# Designing a minibinder for a Lactiplantibacillus pentapeptide repeat-containing protein

Target sequence: MDQPRITPADLPAGQFNQILEDEDHLLDNCRISDETIPDTALVHPMFDHVSFENVTFTGRTFERLEITDAEFIKCDFSNCHFEKASLLRVQFKDCKMVGLDLTGAFLNNVSFDNDLLDLSMLCDMKLKATHFNDCRLTDASVMNDRLTRVQFNRCDLDQVSFYQTALKNIDLSTCHFERLDLEAAMARGMSVNLYQAANLAAYFNGIHVK

Starting binder sequence: MKTALELMRSLAARSGGALDEFLERFERAYDAGNHKALLDTLFEVAKAFSDGDDDIVDIADALKRESREERERRRR

Here is the predicted structure of the unmutated complex.
């Protein structure tokens, strides 16, 4: 898995509003800290070689957001609309993403570490080399997605919908769920632990586990 | 180091004609220096042509490098 090509300590301090003054809506080569960004919508904003720490994006709409070589630490993306975004070599650590909408996005070499993605919309996406580590995704929608080299490690997936998402080669055995929404044919080739297998047998076949 | 245009032409050559329309759009945007149109075209290729994902990343990286070098030249 490829990491962001930045050294955050070497990035000069910047301010998010610089993106509004740039003719291309580009924010590059800077470190942003401790901001609540302006309440404005942008179409096709671009973040390139940036680090964000403790920044609040809550409720913003950045359709077709493009992010390359970036990290986000302790940021809040709750209820943001990032439809059709493109993310390449991006890290999210200790972030809130409750209700984040990434519908139609393309993710390549992206990691989510200790993030809250409850109720997020991760639909109609293409995810490649993307890892979710120690994340909560309760009630999230992971529907109609193409997953290639995607990992869920120690995640809470309870009530997640994987409707129309093939789970071949996806290992959920370290995760927690009581109920999932998925299709039996699309579950072929997934890996689960014994507790999960019993739950799925009840779900698919009405088998009572004692 | 290959330019974004050289990389895009190489990908299109391997596509058996599937990317010819996209290549034409990419070439026009490249000649015009329209970086947003270049990225838009590249994302459409990414959604339509799954076999070239690694090449698409290389093209995107080349576009970003070329744009950065151009912006640096304008600042000096």
């Amino acid at each position: 898995m490829d990491q962001p090509r930045i050294t955050p300590a070497d990035l000069p301090a910047g301010q998010f509003n610089q993106i509004l003054e740039d003719e291309d809506h580009l924010l590059d080569n800077c470190r942003i800290s401790d901001e609540t960004i302006p309440d404005t919508a942008l179409v096709h904003p671009m973040f390139d070689h940036v680090s964000f720490e403790n920044v609040t994006f809550t409720g913003r709409t950045f359709e077709r957001l493009e992010i390359t070589d970036a990290e986000f630490i302790k940021c809040d993306f709750s209820n943001c609309h990032f439809e059709k975004a493109s993310l390449l070599r991006v890290q999210f650590k200790d972030c809130k993403m409750v209700g984040l909408d990434l519908t139609g996005a393309f993710l390549n070499n992206v990691s989510f570490d200790n993030d809250l993605l409850d109720l997020s919309m991760l639909c109609d996406m293409k995810l490649k080399a993307t890892h979710f580590n120690d994340c909560r995704l309760t009630d999230a929608s992971v529907m109609n997605d193409r997953l290639t080299r995607v990992q869920f490690n120690r995640c809470d997936l309870d009530q997640v919908s994987f409707y129309q998402t093939a789970l071949k080669n996806i290992d959920l055995s370290t995760c927690h769920f009581e109920r999932l929404d998925l299709e039996a044919a699309m579950a072929r080739g997934m890996s689960v632990n014994l507790y999960q297998a019993a739950n799925l047998a009840a779900y698919f076949n009405g088998i009572h586990v004692k | 180091m290959k330019t974004a245009l050289e990389l895009m032409r190489s990908l299109a050559a391997r596509s058996g004609g599937a990317l010819d329309e996209f290549l034409e759009r990419f070439e026009r945007a490249y000649d015009a220096g329209n970086h947003k149109a270049l990225l838009d075209t590249l994302f459409e290729v990414a959604k339509a042509f799954s076999d070239g994902d690694d090449d698409i990343v290389d093209i995107a990286d080349a576009l970003k490098r070329e744009s950065r070098e151009e912006r640096e030249r304008r600042r000096r």

All structures and binding effects here come from computation rather than measurement.

## Candidate 1: p.Lys47Phe

By the model's reckoning, the p.Lys47Phe variant is a stronger binder than its parent, the starting design, which cannot be placed reliably on the target. Phe47, in binder helix 3, rests against target Phe106, Met125 and Lys126. An aromatic ring probably suits their nonpolar surfaces better than a charged, flexible lysine does. This candidate becomes the parent.

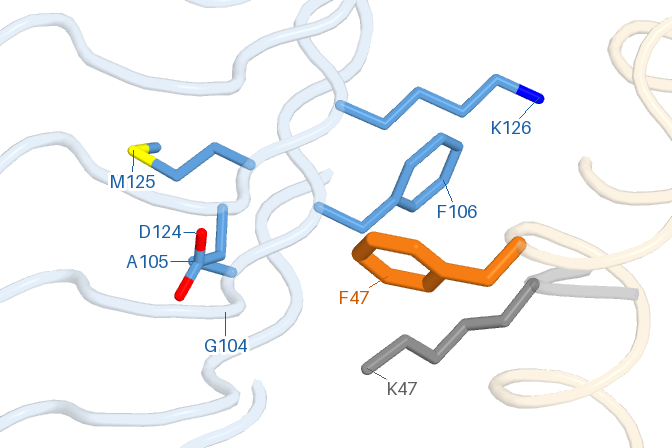
The p.Lys47Phe site near target Phe106, Met125 and Lys126, with the old side chain gray, the new one orange and target residues blue. Only one of the repeated predictions is pictured each time, with dashes for its possible hydrogen bonds; some don't hold up in repeat predictions, and the text doesn't count them.

## Candidate 2: p.Asp61Asn and p.Arg74Lys

Together, p.Asp61Asn and p.Arg74Lys are predicted to be a large regression from the parent. In helix 4 of the parent, Asp61 forms salt bridges with target Arg5 and Arg89, and Arg74 with target Glu23. The candidate has no dependable docked position. Lysine preserves a charge whereas asparagine removes one, making position 61 the likelier cause, though neither mutation is tested alone. Both are discarded.

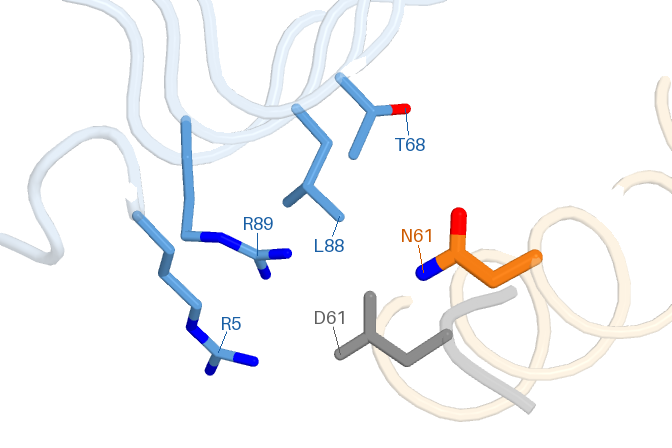
The p.Asp61Asn site with target Arg5, Thr68, Leu88 and Arg89.

## Candidate 3: p.His35Tyr

With p.His35Tyr included, the binder is expected to outbind the parent by a wide margin. His35, in helix 3, has no consistent partner, but Tyr35 lies against target Met46. The larger ring plausibly covers the methionine's hydrophobic side chain better. Binder Phe43 also gains contact with target Arg64, while binder Leu39 leaves target Glu66. The mutation joins the parent.

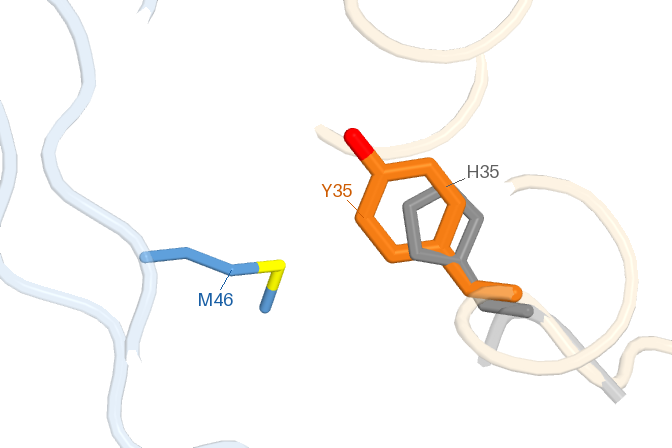
The p.His35Tyr site beside target Met46.

## Candidate 4: p.Phe47Ala

The model rates p.Phe47Ala a much weaker binder than the parent. Phe47 contacts target Phe106 and Lys126 and hydrogen-bonds through its backbone to target Arg146. Alanine keeps none of this, presumably because a methyl group cannot fill the ring's space. Binder Phe43 also loses target Arg64 and Lys84, and new contacts elsewhere do not compensate. Phe47 stays.

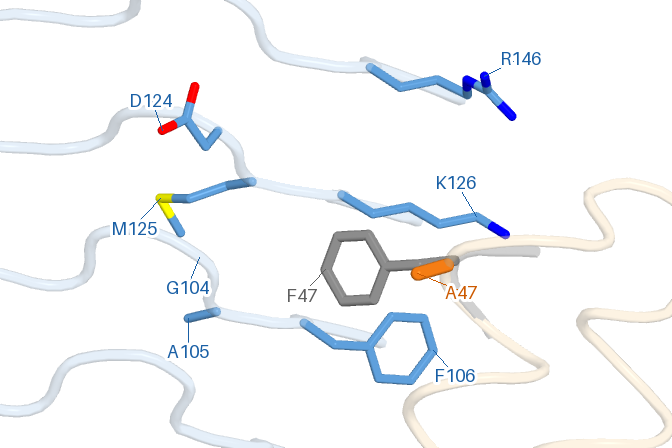
The p.Phe47Ala site with target Phe106, Lys126 and Arg146.

## Candidate 5: p.Phe47Leu

For p.Phe47Leu, the prediction is a steep decline from the parent. Leucine only grazes target Arg146, giving up the ring's contacts with target Phe106 and Lys126. Hydrophobicity alone therefore seems insufficient: the site appears to need the reach or flat face of phenylalanine. The parent is unchanged.

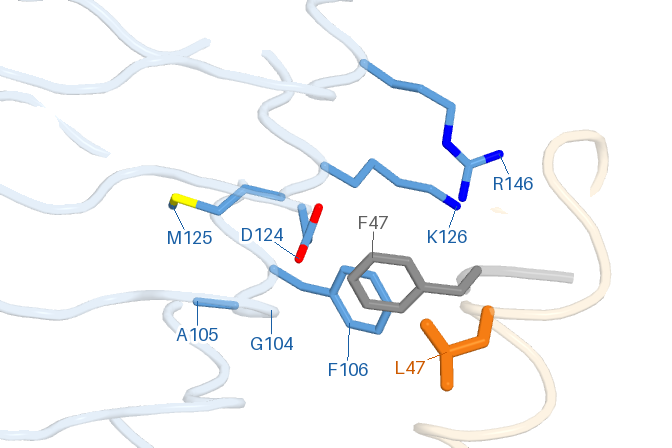
The p.Phe47Leu site with target Phe106, Lys126 and Arg146.

## Candidate 6: p.Arg74Asn

Carrying p.Arg74Asn, the binder should track the parent closely, according to the model. The salt bridge to target Glu23 disappears, and Asn74 finds no lasting partner. This pair, near the end of helix 4, may contribute little because water competes for exposed charges. That adds to the suspicion on position 61 in candidate 2. The parent keeps Arg74.

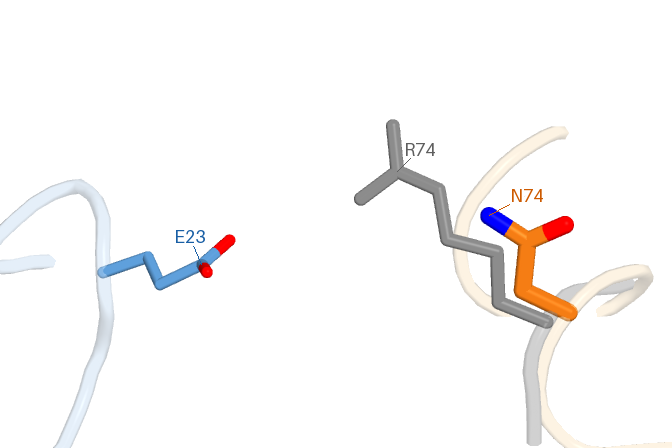
The p.Arg74Asn site with target Glu23.

## Candidate 7: p.Tyr35Phe

As computed, the p.Tyr35Phe variant is about as good a binder as the parent. Both rings lie against target Met46, suggesting that the six-membered ring matters and the hydroxyl is dispensable. Tyr35 is retained.

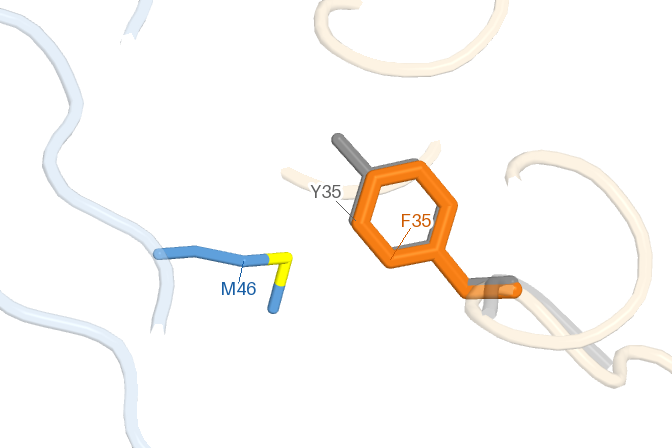
The p.Tyr35Phe site beside target Met46.

## Candidate 8: p.Lys36Leu

Against the target, p.Lys36Leu is predicted to be a major step down from the parent. Lys36, in helix 3, hydrogen-bonds to the backbones of target Asp24 and His44 and lies along those residues and Met46. Leucine, with no side-chain donor, retains only contact with His44. The binder shifts, separating its Tyr35 from target Met46 and its Phe47 from target Phe106. The lysine, which seems to hold the helix in register, is kept.

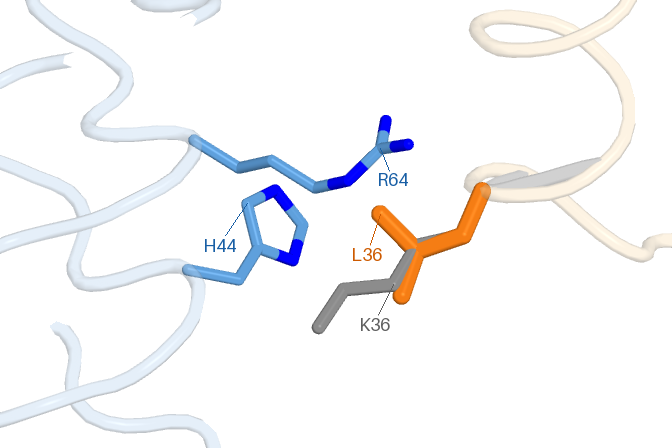
The p.Lys36Leu site with target His44 and Arg64, the old binder superimposed on the new pose.

## Candidate 9: p.Asp40Asn and p.Ala60Ile

With both p.Asp40Asn and p.Ala60Ile, the binder is expected to outbind the parent. In helix 3, Asn40 replaces the aspartate's salt bridge to target Arg64 with a hydrogen bond. In helix 4, Ile60 brushes target Leu88, where alanine had no regular contact. Binder Leu39 gains a backbone hydrogen bond to target Arg64 and contact with target Glu66. Better seating of helix 3 or added hydrophobic surface could explain the gain, but the contributions cannot be separated. Both mutations enter the parent.

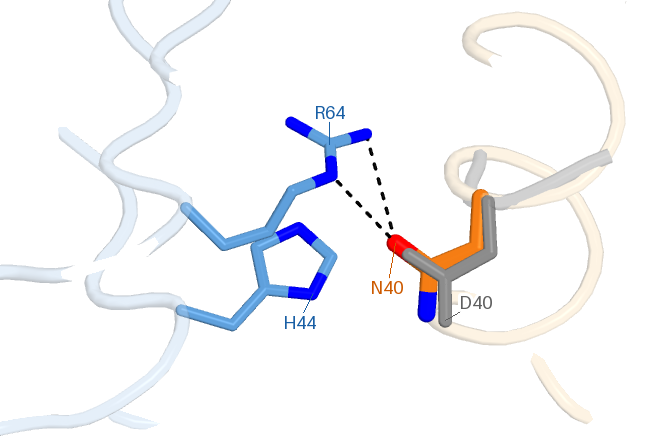
The p.Asp40Asn site with target His44 and Arg64.

## Candidate 10: p.Lys36Leu and p.Lys64Arg

The model judges the variant with p.Lys36Leu and p.Lys64Arg a far weaker binder than the parent. Leu36 loses the lysine's hydrogen bonds. In helix 4, the new arginine trades Lys64's salt bridge with target Asp48 for hydrogen bonds to target Ile67, Thr68 and Ser86. The binder moves, and its Leu39, Asn40 and Phe43 release target Arg64. Leu36 may account for the decline, so the arginine's own effect is uncertain. Neither is kept.

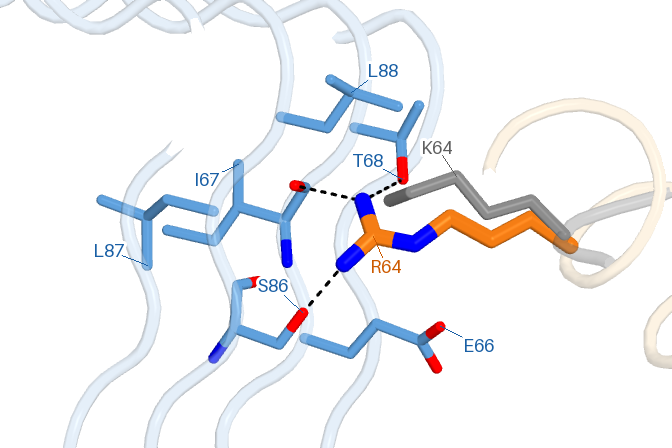
The p.Lys64Arg site with target Glu66, Ile67, Thr68 and Ser86, the old binder overlaid on the new pose.

## Candidate 11: p.Met1Val and p.Phe43His

For p.Met1Val with p.Phe43His, the prediction is essentially no change from the parent. Binder position 1 stays clear of the target. Phe43, in helix 3, contacts target Arg64, Lys84, Ser86 and Phe106. Histidine instead rests on target Lys84 and Ala105 and hydrogen-bonds to Ser86 and the Gly104 backbone. These polar bonds may offset the lost packing. The parent stands.

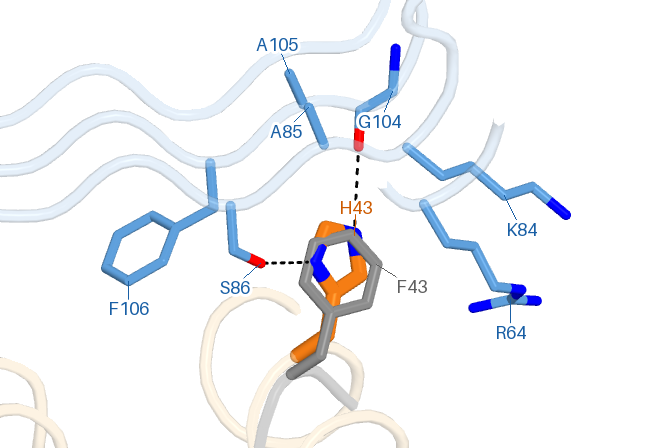
The p.Phe43His site with target Lys84, Ser86, Gly104, Ala105 and Phe106.

## Candidate 12: p.Lys36Leu and p.Arg75Leu

With p.Lys36Leu and p.Arg75Leu, the binder is expected to underperform the parent badly. Leu36 merely skims target Arg64, without the lysine's bonds to target Asp24 and His44. In helix 4, Leu75 lightly touches target Glu23, where arginine had no stable partner. New salt bridges from binder Arg68 and Arg74 do not rescue the candidate, and both mutations are dropped.

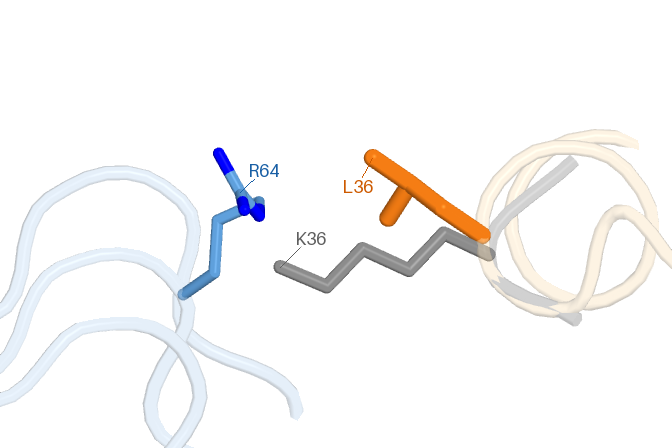
The p.Lys36Leu site with target Arg64, the old binder superimposed on the new pose.

## Candidate 13: p.Lys36Leu

By the model's estimate, p.Lys36Leu alone gives a much weaker binder than the current parent. Leucine contacts target His44 and Arg64 but cannot replace the backbone hydrogen bonds. The pose shifts, and binder Leu39, Asn40 and Phe43 lose target Arg64. This mutation is thus sufficient to explain the declines in candidates 10 and 12. Lys36 remains.

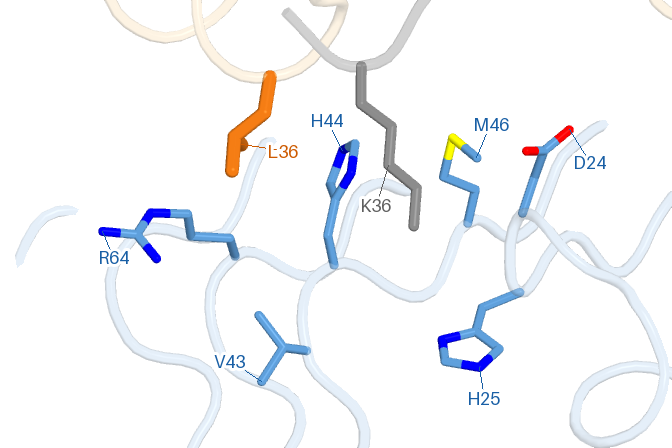
The p.Lys36Leu site with target Asp24, His44, Met46 and Arg64.

## Candidate 14: p.Phe49Gln and p.Asp53Trp

Combined, p.Phe49Gln and p.Asp53Trp are predicted to be a severe regression from the parent. Binder loop residue 49 only grazes target Lys126 in either form. In helix 4, Trp53 lies against target Phe106 and Lys128 but forfeits the aspartate's salt bridges to Lys126 and Lys128. Helix 3 also loses contacts with target Arg64. The missing charge is a plausible cause, although losing Phe49 could disturb the binder's fold. Neither mutation is adopted.

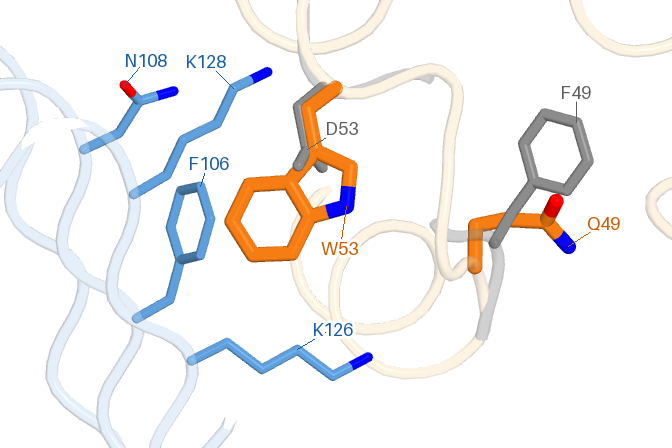
The p.Asp53Trp and p.Phe49Gln sites with target Phe106, Asn108, Lys126 and Lys128.

## Candidate 15: p.Phe47Asp

With p.Phe47Asp, the binder is expected to fall far short of the parent. Despite the nearby target Lys126 and Arg146, aspartate holds none of the ring's contacts and makes no persistent new ones. The binder shifts, and its Lys36 loses the hydrogen bonds to target Asp24 and His44. As with alanine and leucine, the missing ring is the likely cause. Phe47 is retained.

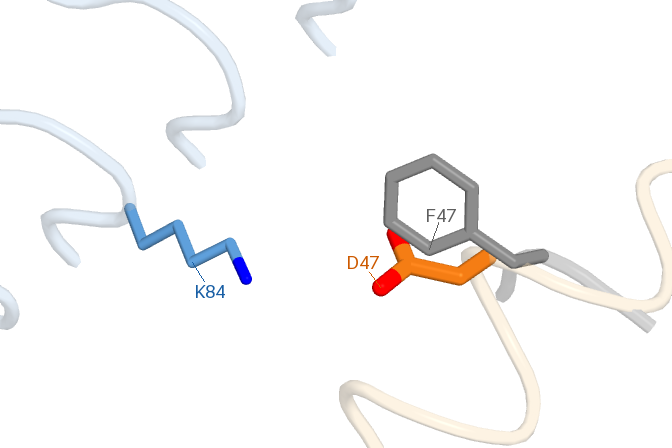
The p.Phe47Asp site with target Lys84, the old binder overlaid on the new pose.

## The final design

The best design is candidate 9, carrying p.His35Tyr, p.Asp40Asn, p.Lys47Phe and p.Ala60Ile. It is predicted to bind far better than the starting design, with a confidently modelled interface.

Final binder sequence: MKTALELMRSLAARSGGALDEFLERFERAYDAGNYKALLNTLFEVAFAFSDGDDDIVDIIDALKRESREERERRRR

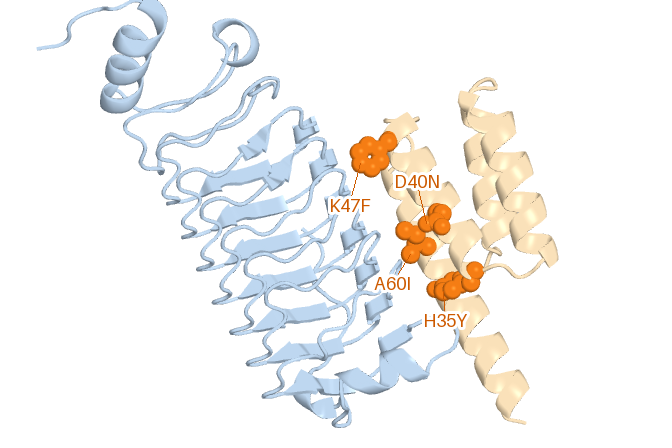
The final complex, with the target pale blue, the binder pale orange and side chains that differ from the start as orange spheres.

## What this target wants from a binder

Along binder helix 3, the predictions favor phenylalanine at 47 against target Phe106 and Lys126, tyrosine or phenylalanine at 35 against target Met46, and lysine at 36 to bond with the backbones of target Asp24 and His44. Binder Leu39, Asn40 and Phe43 gather around target Arg64, though histidine appears tolerated at 43. Asn40 and Ile60 are supported only as a pair.

Along helix 4, they favor keeping complementary charges, on less direct evidence: Asp53 for target Lys126 and Lys128, Asp61 for target Arg5 and Arg89, and perhaps Lys64 for target Asp48. The salt bridge from binder Arg74 appears optional.

The predictions argue against alanine, leucine or aspartate at 47, leucine at 36 and, more tentatively, removing the negative charge at 53 or 61.